Biochemist: The target is DNA polymerase subunit beta from the Bacillus cereus group: MKGISHWLQSSLIKIQSALKANDELKASYIVQTSTWTLLEGIWAINNKPVPPAGSVLKYIQTLPNKPIHLDALLNKLFLDDTKDRIKAAIELIEWVLHK

The starting antibody Fv is: VH: DVQLQESGPSLVKPSQTLSLTCSVTGDSKRPKYASWIRKFPGNRLEYMGYVFSDYYDTYNPSLKSRISITRDTSKNQYYLDLNSVTTEDTATYYCANTDGDYWGQGTLVTVSA VL: DIVLTQSPATLSVTPGNSVSLSCRASQSIGDNVHWYQQKSHESPRLLIKFANNLDSGIPSRFSGSGSGTDFTLSINSVETEDFGMYFCQQAKDYPATFGGGTKLEIK

Modelled complex:
């Protein structure tokens, strides 16, 4: 958990810095490279091992401790355009860091 | 513990802008996001939206042309502006964290000439 | 928008008896229903997340069930402090929406 939290805090700072510089490409890149660690964080909040990558999104719905808007956030993170992906990532990272 | 408190005028005239403040106090680990929800006469609740960065927000599409939600992180305050109000905007306005665990007490805003 | 229909609109009960409140969604939302209580002159209070997960500090006499489109909040042995309004909410899709509420009142 400490390593995940440290990584995500660093990612959040970098995303916010890129957005302040109006560098949406860089922000999007950092979101993409942080997404697996973010999913691992959600599983760690539940004290459960992360499932194999092919199953993680299927089984994440069964977790008892997750954001109220999880389904909407996951749709934004993986299916929506760049602006919505960055929005979802920031919100999910913040959720993990404050648990 | 986290505490949220709404403040602002209780009476607004039609066509004006309704402006409310949500002040967040308590634990340093408190949520960085506040949502606005309103309750109409007759107990209908409507989720209005929230902001989570200086660059991004999420608004109810029915309000998108009139609503602005902003924040001042140095003051831990969140602001609701609703433009061009009508009597249909009379409601009790709440701020709450995005997960719904913490709610302010609510503030009744009446829109009347 | 996903419409949530709550029934009955009003439910009268004698303390000590058990009740069930209904919430029906206009389309399947899996387990994405959340229940709130609002007593007179108070703010909403989260009771249950994701159909059946009690929020921290909520008495065990509250429980939730259902999936897909039909959901139920159950209160076993109603206490006098339980009277008030109950709302279901979905946050599966934007905008999040609430049901019209059920008023639980003393018989």
């Amino acid at each position: 958990m400490k390593g995940i939290s440290h990584w995500l805090q660093s990612s959040l700072i970098k995303i916010q810095s890129a957005l302040k510089a109006n560098d949406e490409l860089k922000a999007s890149y950092i979101v993409q490279t942080s997404t697996w660690t973010l999913l691992e964080g959600i599983w760690a909040i539940n004290n459960k091992p992360v499932p194999p990558a092919g199953s993680v999104l299927k089984y994440i719905q069964t977790l008892p401790n997750k954001p109220i808007h999880l389904d909407a956030l996951l749709n934004k993170l993986f299916l929506d355009d760049t602006k919505d992906r960055i929005k979802a990532a920031i919100e999910l990272i913040e959720w993990v860091l404050h648990k | 513990d986290v505490q949220l408190q709404e403040s602002g005028p209780s009476l607004v005239k039609p066509s004006q802008t309704l402006s409310l403040t949500c002040s967040v106090t308590g634990d340093s680990k408190r949520p960085k996001y506040a949502s606005w929800i309103r309750k109409f006469p007759g107990n209908r609740l409507e989720y209005m939206g929230y902001v989570f960065s200086d660059y991004y927000d999420t608004y109810n599409p029915s309000l998108k042309s009139r609503i602005s939600i902003t924040r001042d992180t140095s003051k831990n305050q969140y602001y609701l502006d609703l433009n061009s109000v009508t009597t249909e905007d009379t409601a009790t306005y709440y701020c709450a964290n995005t997960d719904g665990d913490y709610w302010g007490q609510g503030t009744l805003v009446t829109v009347s000439a | 928008d996903i419409v949530l229909t709550q029934s009955p609109a009003t439910l009268s009960v004698t303390p000590g008896n058990s009740v069930s409140l209904s919430c029906r969604a206009s389309q399947s939302i899996g387990d994405n229903v959340h229940w709130y209580q609002q007593k007179s002159h108070e703010s909403p209070r989260l009771l249950i997340k994701f159909a059946n997960n009690l929020d921290s500090g909520i008495p065990s006499r509250f429980s939730g069930s259902g999936s897909g489109t039909d959901f139920t909040l159950s209160i076993n042995s109603v206490e006098t402090e339980d009277f008030g309004m109950y709302f279901c909410q979905q946050a599966k899709d934007y905008p999040a929406t609430f049901g019209g509420g059920t008023k639980l009142e003393i018989k």

Structural biologist: All structures and binding outcomes here come from predictions of the interface, and none has been checked by experiment.

Biochemist: Numbering each chain sequentially, what does light A91S/K92N do?

Structural biologist: It is predicted to strengthen binding and becomes the template for further changes. Light S91 keeps alanine's packing against target I68 and H69 and adds a hydrogen bond to the I68 backbone. Light 92 gives up a salt bridge to target D71 and a backbone bond to A72, while heavy T58 gains a hydrogen bond to target K87. The new bonds may outweigh the losses, but neither change can be credited alone.

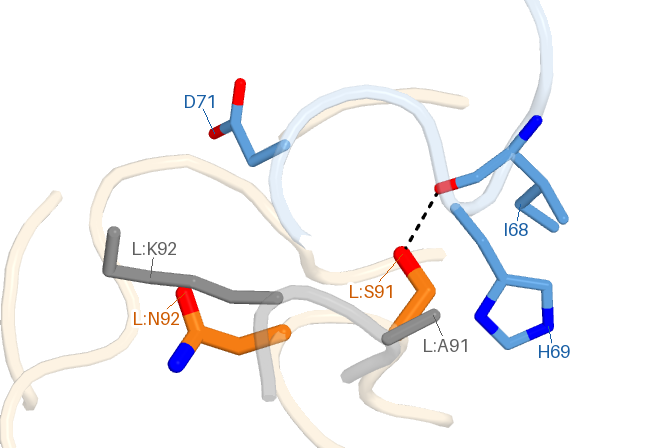
Light A91S/K92N beside target I68, H69 and D71, with old side chains gray, new ones orange and target residues blue. In every panel, a dashed line is a polar contact in that particular model; the discussion ignores those that don't recur across predictions.

Biochemist: What about light N32D?

Structural biologist: Predicted binding is reduced. The asparagine hydrogen-bonds to target D71. Aspartate still touches that residue but loses the bond, and the two negative charges probably repel.

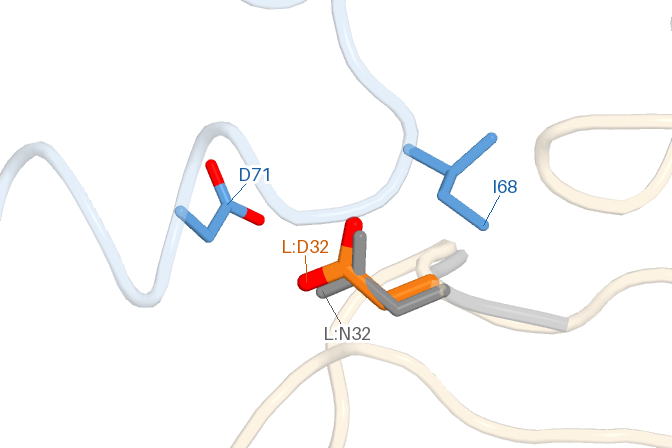
Light N32D with target I68 and D71.

Biochemist: And heavy Y55N?

Structural biologist: This mutant is predicted to bind far more weakly. The tyrosine lies against target Q16, L19 and K20, a helical surface that asparagine may be too small to cover. The mutant cannot be placed reliably, so its contacts are unknown.

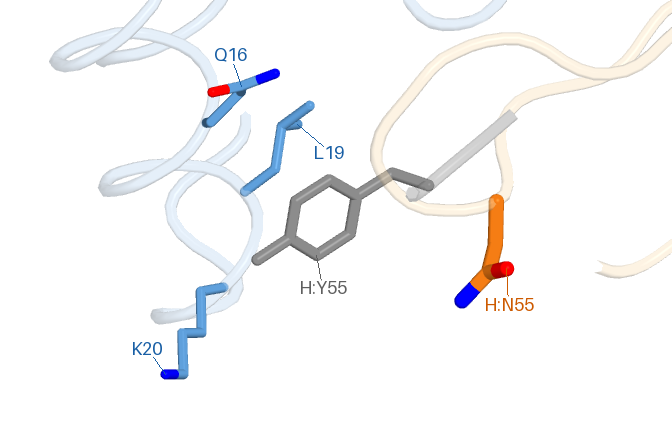
Heavy Y55N with target Q16, L19 and K20.

Biochemist: How does heavy R30K fare?

Structural biologist: Predicted binding is essentially unchanged, so arginine stays. It hydrogen-bonds to the backbone of target H98 but sits near the positive K99. Lysine only grazes H98, so losing the bond and easing the repulsion may cancel out.

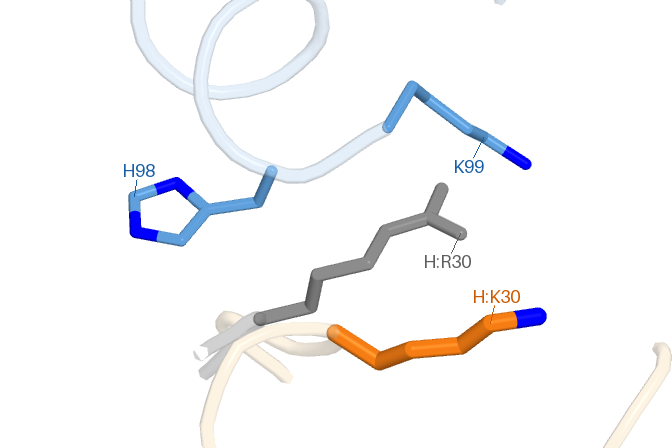
Heavy R30K with target H98 and K99.

Biochemist: What happens with heavy T98Y?

Structural biologist: It is predicted to bind more tightly and becomes the template. Threonine hardly reaches target I68 and H69, whereas tyrosine packs against both, plus P67, E91 and W95, and hydrogen-bonds to E91. The ring appears to fill unused space while offering the glutamate a polar partner.

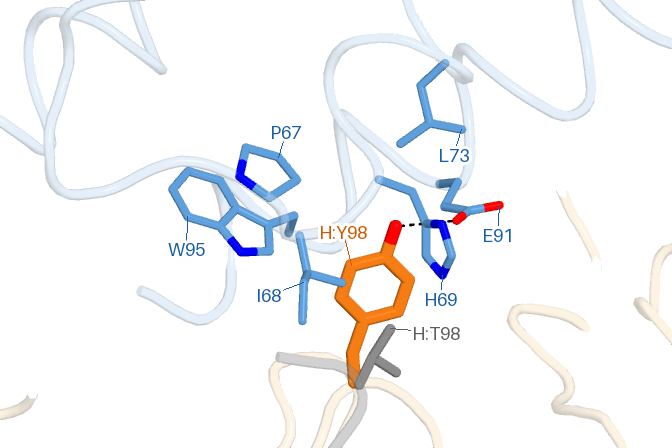
Heavy T98Y with target P67, I68, H69, L73, E91 and W95.

Biochemist: And heavy Y56L/light Y94L?

Structural biologist: The pair is predicted to weaken binding. Heavy Y56 covers target L19, I86, K87 and I90, while leucine retains only K87. Light 94 still meets target H69, but light S91 loses its backbone bond to that histidine. Either loss could matter.

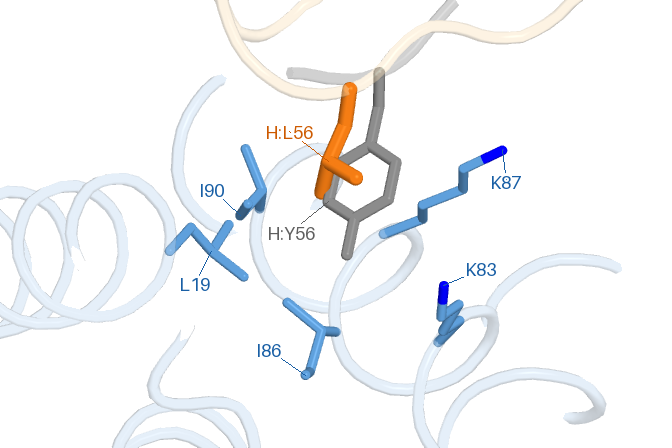
Heavy Y56L with target L19, K83, I86, K87 and I90.

Biochemist: What does heavy Y50K do?

Structural biologist: Predicted binding is greatly reduced. Tyrosine's packing and hydrogen bond with target E91 give way to a salt bridge, and heavy T58 loses its bond to target K87. Charge pairing apparently cannot replace the ring's fit.

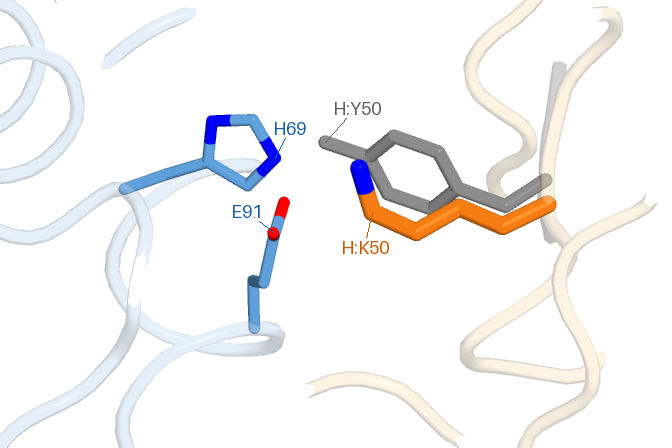
Heavy Y50K with target H69 and E91.

Biochemist: How about heavy Y98S?

Structural biologist: It is predicted to bind more weakly. Serine only brushes target I68 and W95, giving up the broad packing and the E91 bond, and heavy D99 loses its bond to the target I68 backbone. Like threonine, it offers a hydroxyl but seems to lack the necessary reach.

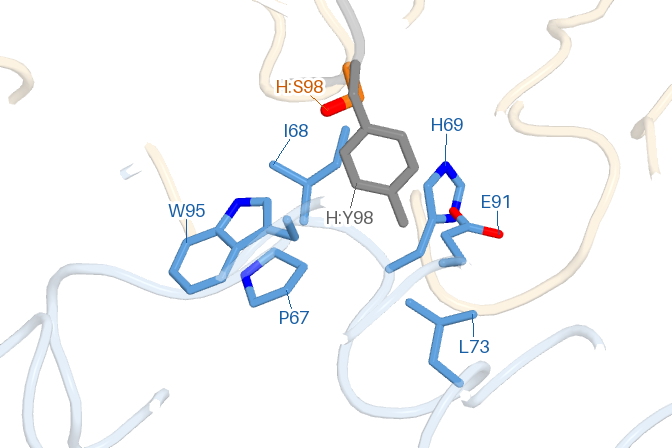
Heavy Y98S with target P67, I68, H69, L73, E91 and W95.

Biochemist: And heavy D54S/Y56L?

Structural biologist: Predicted binding is reduced. Heavy 54 makes no lasting contact either way, while heavy L56 keeps target K87 and I90 but loses L19 and I86. Reduced hydrophobic coverage is the likelier cause, although the leucine is not tested alone.

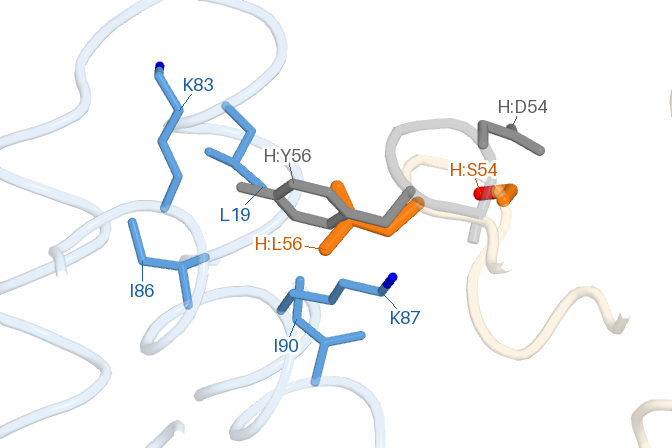
Heavy D54S/Y56L with target L19, K83, I86, K87 and I90.

Biochemist: What about heavy P31V/light Y94L?

Structural biologist: This mutant is predicted to bind more weakly. Neither residue at heavy 31 steadily engages the target, and light 94 still touches target H69. However, heavy Y55 loses target L19, and light S91 loses its backbone bond to target H69. That bond disappears in both mutants carrying light Y94L, suggesting that the tyrosine supports its own loop.

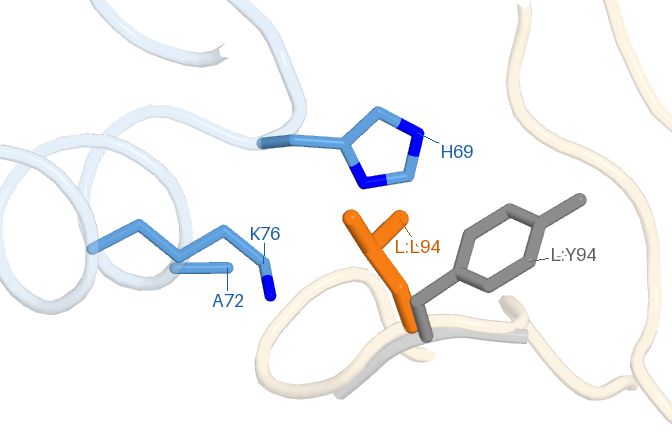
Light Y94L with target H69, A72 and K76.

Biochemist: How does heavy K32L/Y55G fare?

Structural biologist: It is predicted to weaken binding sharply. In the template, heavy K32 rests against target E94 and H98, and heavy Y55 against target L19 and K20. The mutant has no dependable bound arrangement. Losing the ring may be enough, as with heavy Y55N, but both changes could contribute.

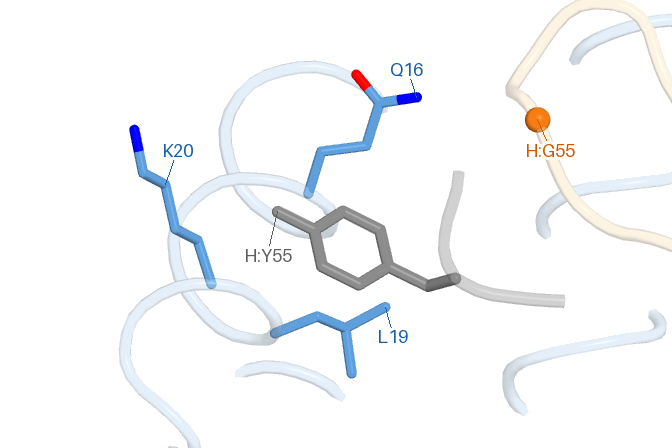
Heavy Y55G laid onto the template's pose, with target Q16, L19 and K20.

Biochemist: And heavy F52L?

Structural biologist: Predicted binding is about the same, and the template keeps phenylalanine. The ring contacts target E91, while leucine contacts I90 and E91, so either hydrophobic side chain seems adequate.

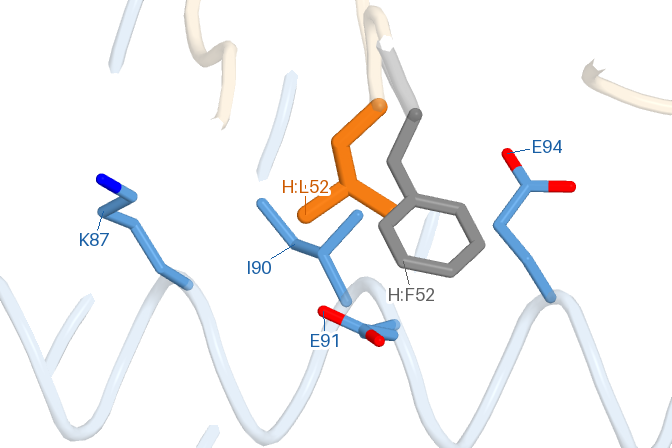
Heavy F52L with target K87, I90, E91 and E94.

Biochemist: What happens with light F50M/Q89K?

Structural biologist: Predicted binding is much reduced. Light F50 lies against target K66 and I68, and light Q89 just reaches I68. Removing the ring or adding a charge near that isoleucine could be costly, but the mutant's placement is too uncertain to tell.

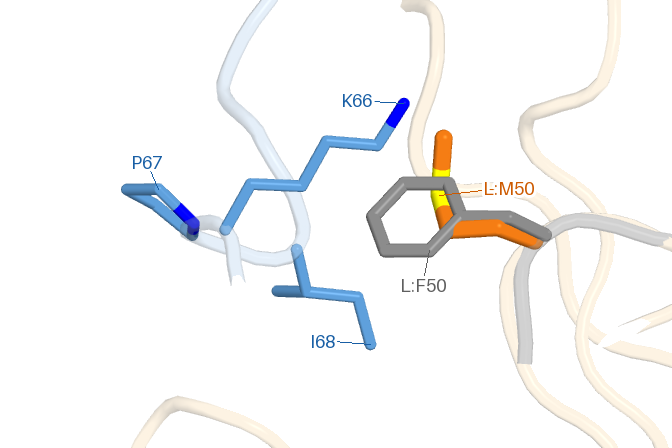
Light F50M laid onto the template's pose, with target K66, P67 and I68.

Biochemist: What does heavy D57F do?

Structural biologist: It is predicted to weaken binding. The aspartate has a backbone hydrogen bond with target K87, while phenylalanine finds no steady partner. Heavy Y55, Y56 and T58 also lose contacts with target L19, I86 and K87, respectively, which suggests that the surrounding loop shifts.

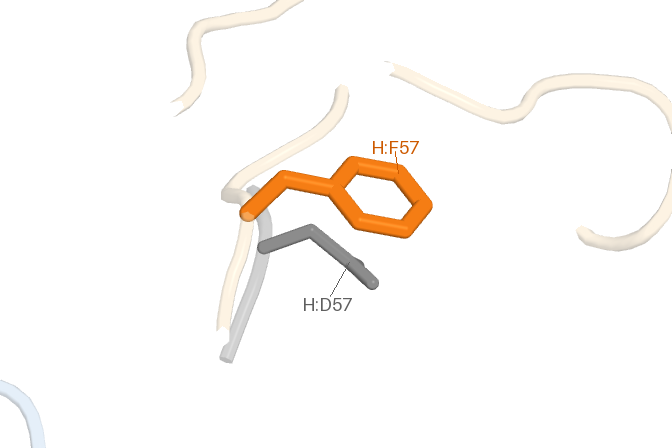
Heavy D57F, with no target residue near enough to draw.

Biochemist: How about heavy Y56W/light A96L?

Structural biologist: The mutant is predicted to bind far more weakly. Tryptophan keeps target I86, K87 and I90 but loses L19. At target H69, light L96 packs more closely than alanine and light Y94 gains a hydrogen bond, while light S91 loses its backbone bond. Extra bulk may disturb the fit, but these contacts do not explain so large a drop.

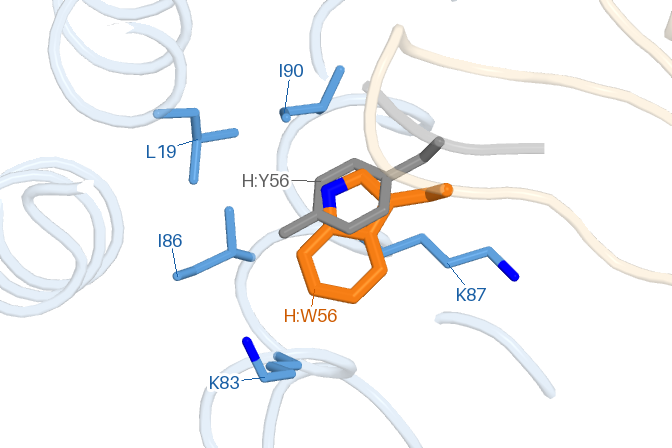
Heavy Y56W with target L19, K83, I86, K87 and I90.

Biochemist: And heavy T58Q/light D31E?

Structural biologist: Predicted binding is improved, and both changes enter the template. Heavy 58 trades its hydrogen bond to target K87 for a glancing contact. Light D31 sits near the similarly negative target D71, whereas glutamate makes no consistent contact. Relief of repulsion is plausible, though neither change is isolated.

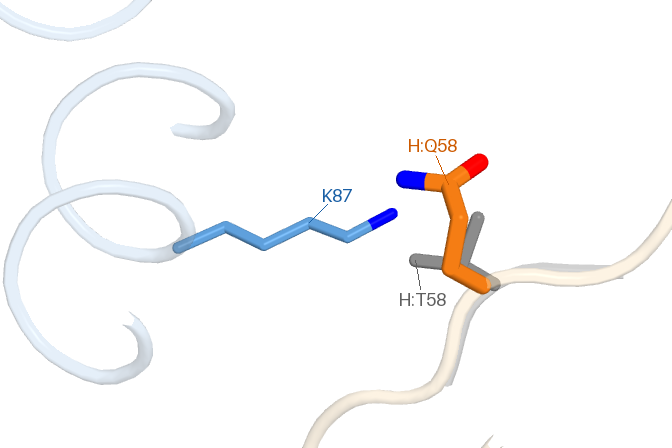
Heavy T58Q with target K87.

Biochemist: What about heavy P31D/light K49I?

Structural biologist: It is predicted to weaken binding greatly. Heavy P31 has no stable target contact, and light K49, in the framework, only skims target P64. No trustworthy complex emerges for the mutant, and those sparse contacts do not explain why.

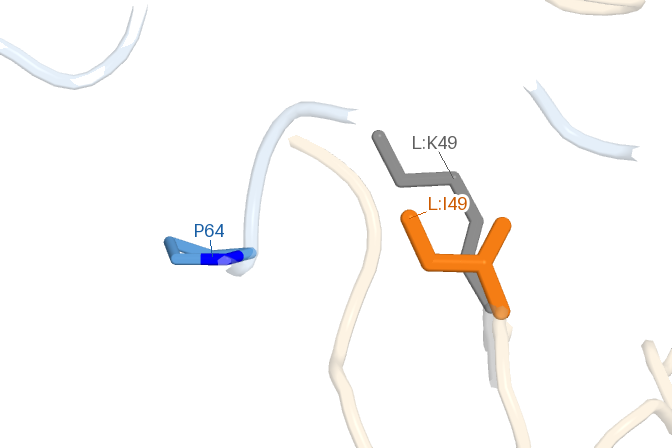
Light K49I laid onto the template's pose, with target P64.

Biochemist: Which design is best overall?

Structural biologist: The one carrying heavy T58Q/T98Y and light D31E/A91S/K92N: VH: DVQLQESGPSLVKPSQTLSLTCSVTGDSKRPKYASWIRKFPGNRLEYMGYVFSDYYDQYNPSLKSRISITRDTSKNQYYLDLNSVTTEDTATYYCANYDGDYWGQGTLVTVSA VL: DIVLTQSPATLSVTPGNSVSLSCRASQSIGENVHWYQQKSHESPRLLIKFANNLDSGIPSRFSGSGSGTDFTLSINSVETEDFGMYFCQQSNDYPATFGGGTKLEIK

It is predicted to bind far more tightly than the starting antibody, with moderate confidence in the modelled interface.

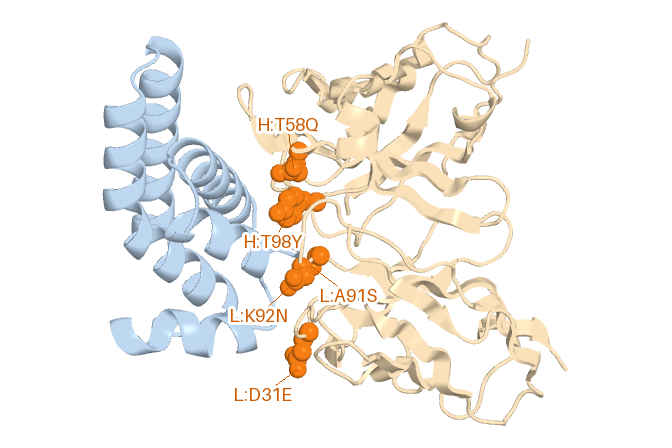
The whole final complex, with the target pale blue, the binder pale orange and side chains that differ from the start as orange spheres.

Biochemist: So what does this target want from a binder?

Structural biologist: The predictions favor tyrosines that both pack and hydrogen-bond around target E91, at heavy 50, heavy 98 and probably light 94. Tyrosines at heavy 55 and 56 cover the helical surface around target L19, K20, K87 and I90, with aspartate at heavy 57 apparently supporting that loop. Heavy 52 accepts phenylalanine or leucine.

At the target's I68 and H69 loop, the favored design combines packing from light H34 and F50 with hydrogen bonds to the backbone from light S91 and heavy D99. Beside target D71, the predictions prefer neutral asparagine at light 32.

They argue against placing negative charge close to target D71, shrinking the interface tyrosines, or trading heavy Y50 for a salt bridge. Added bulk is favored where there seems to be room, as at heavy 98, but not at heavy 57 or as the pairing of heavy W56 with light L96.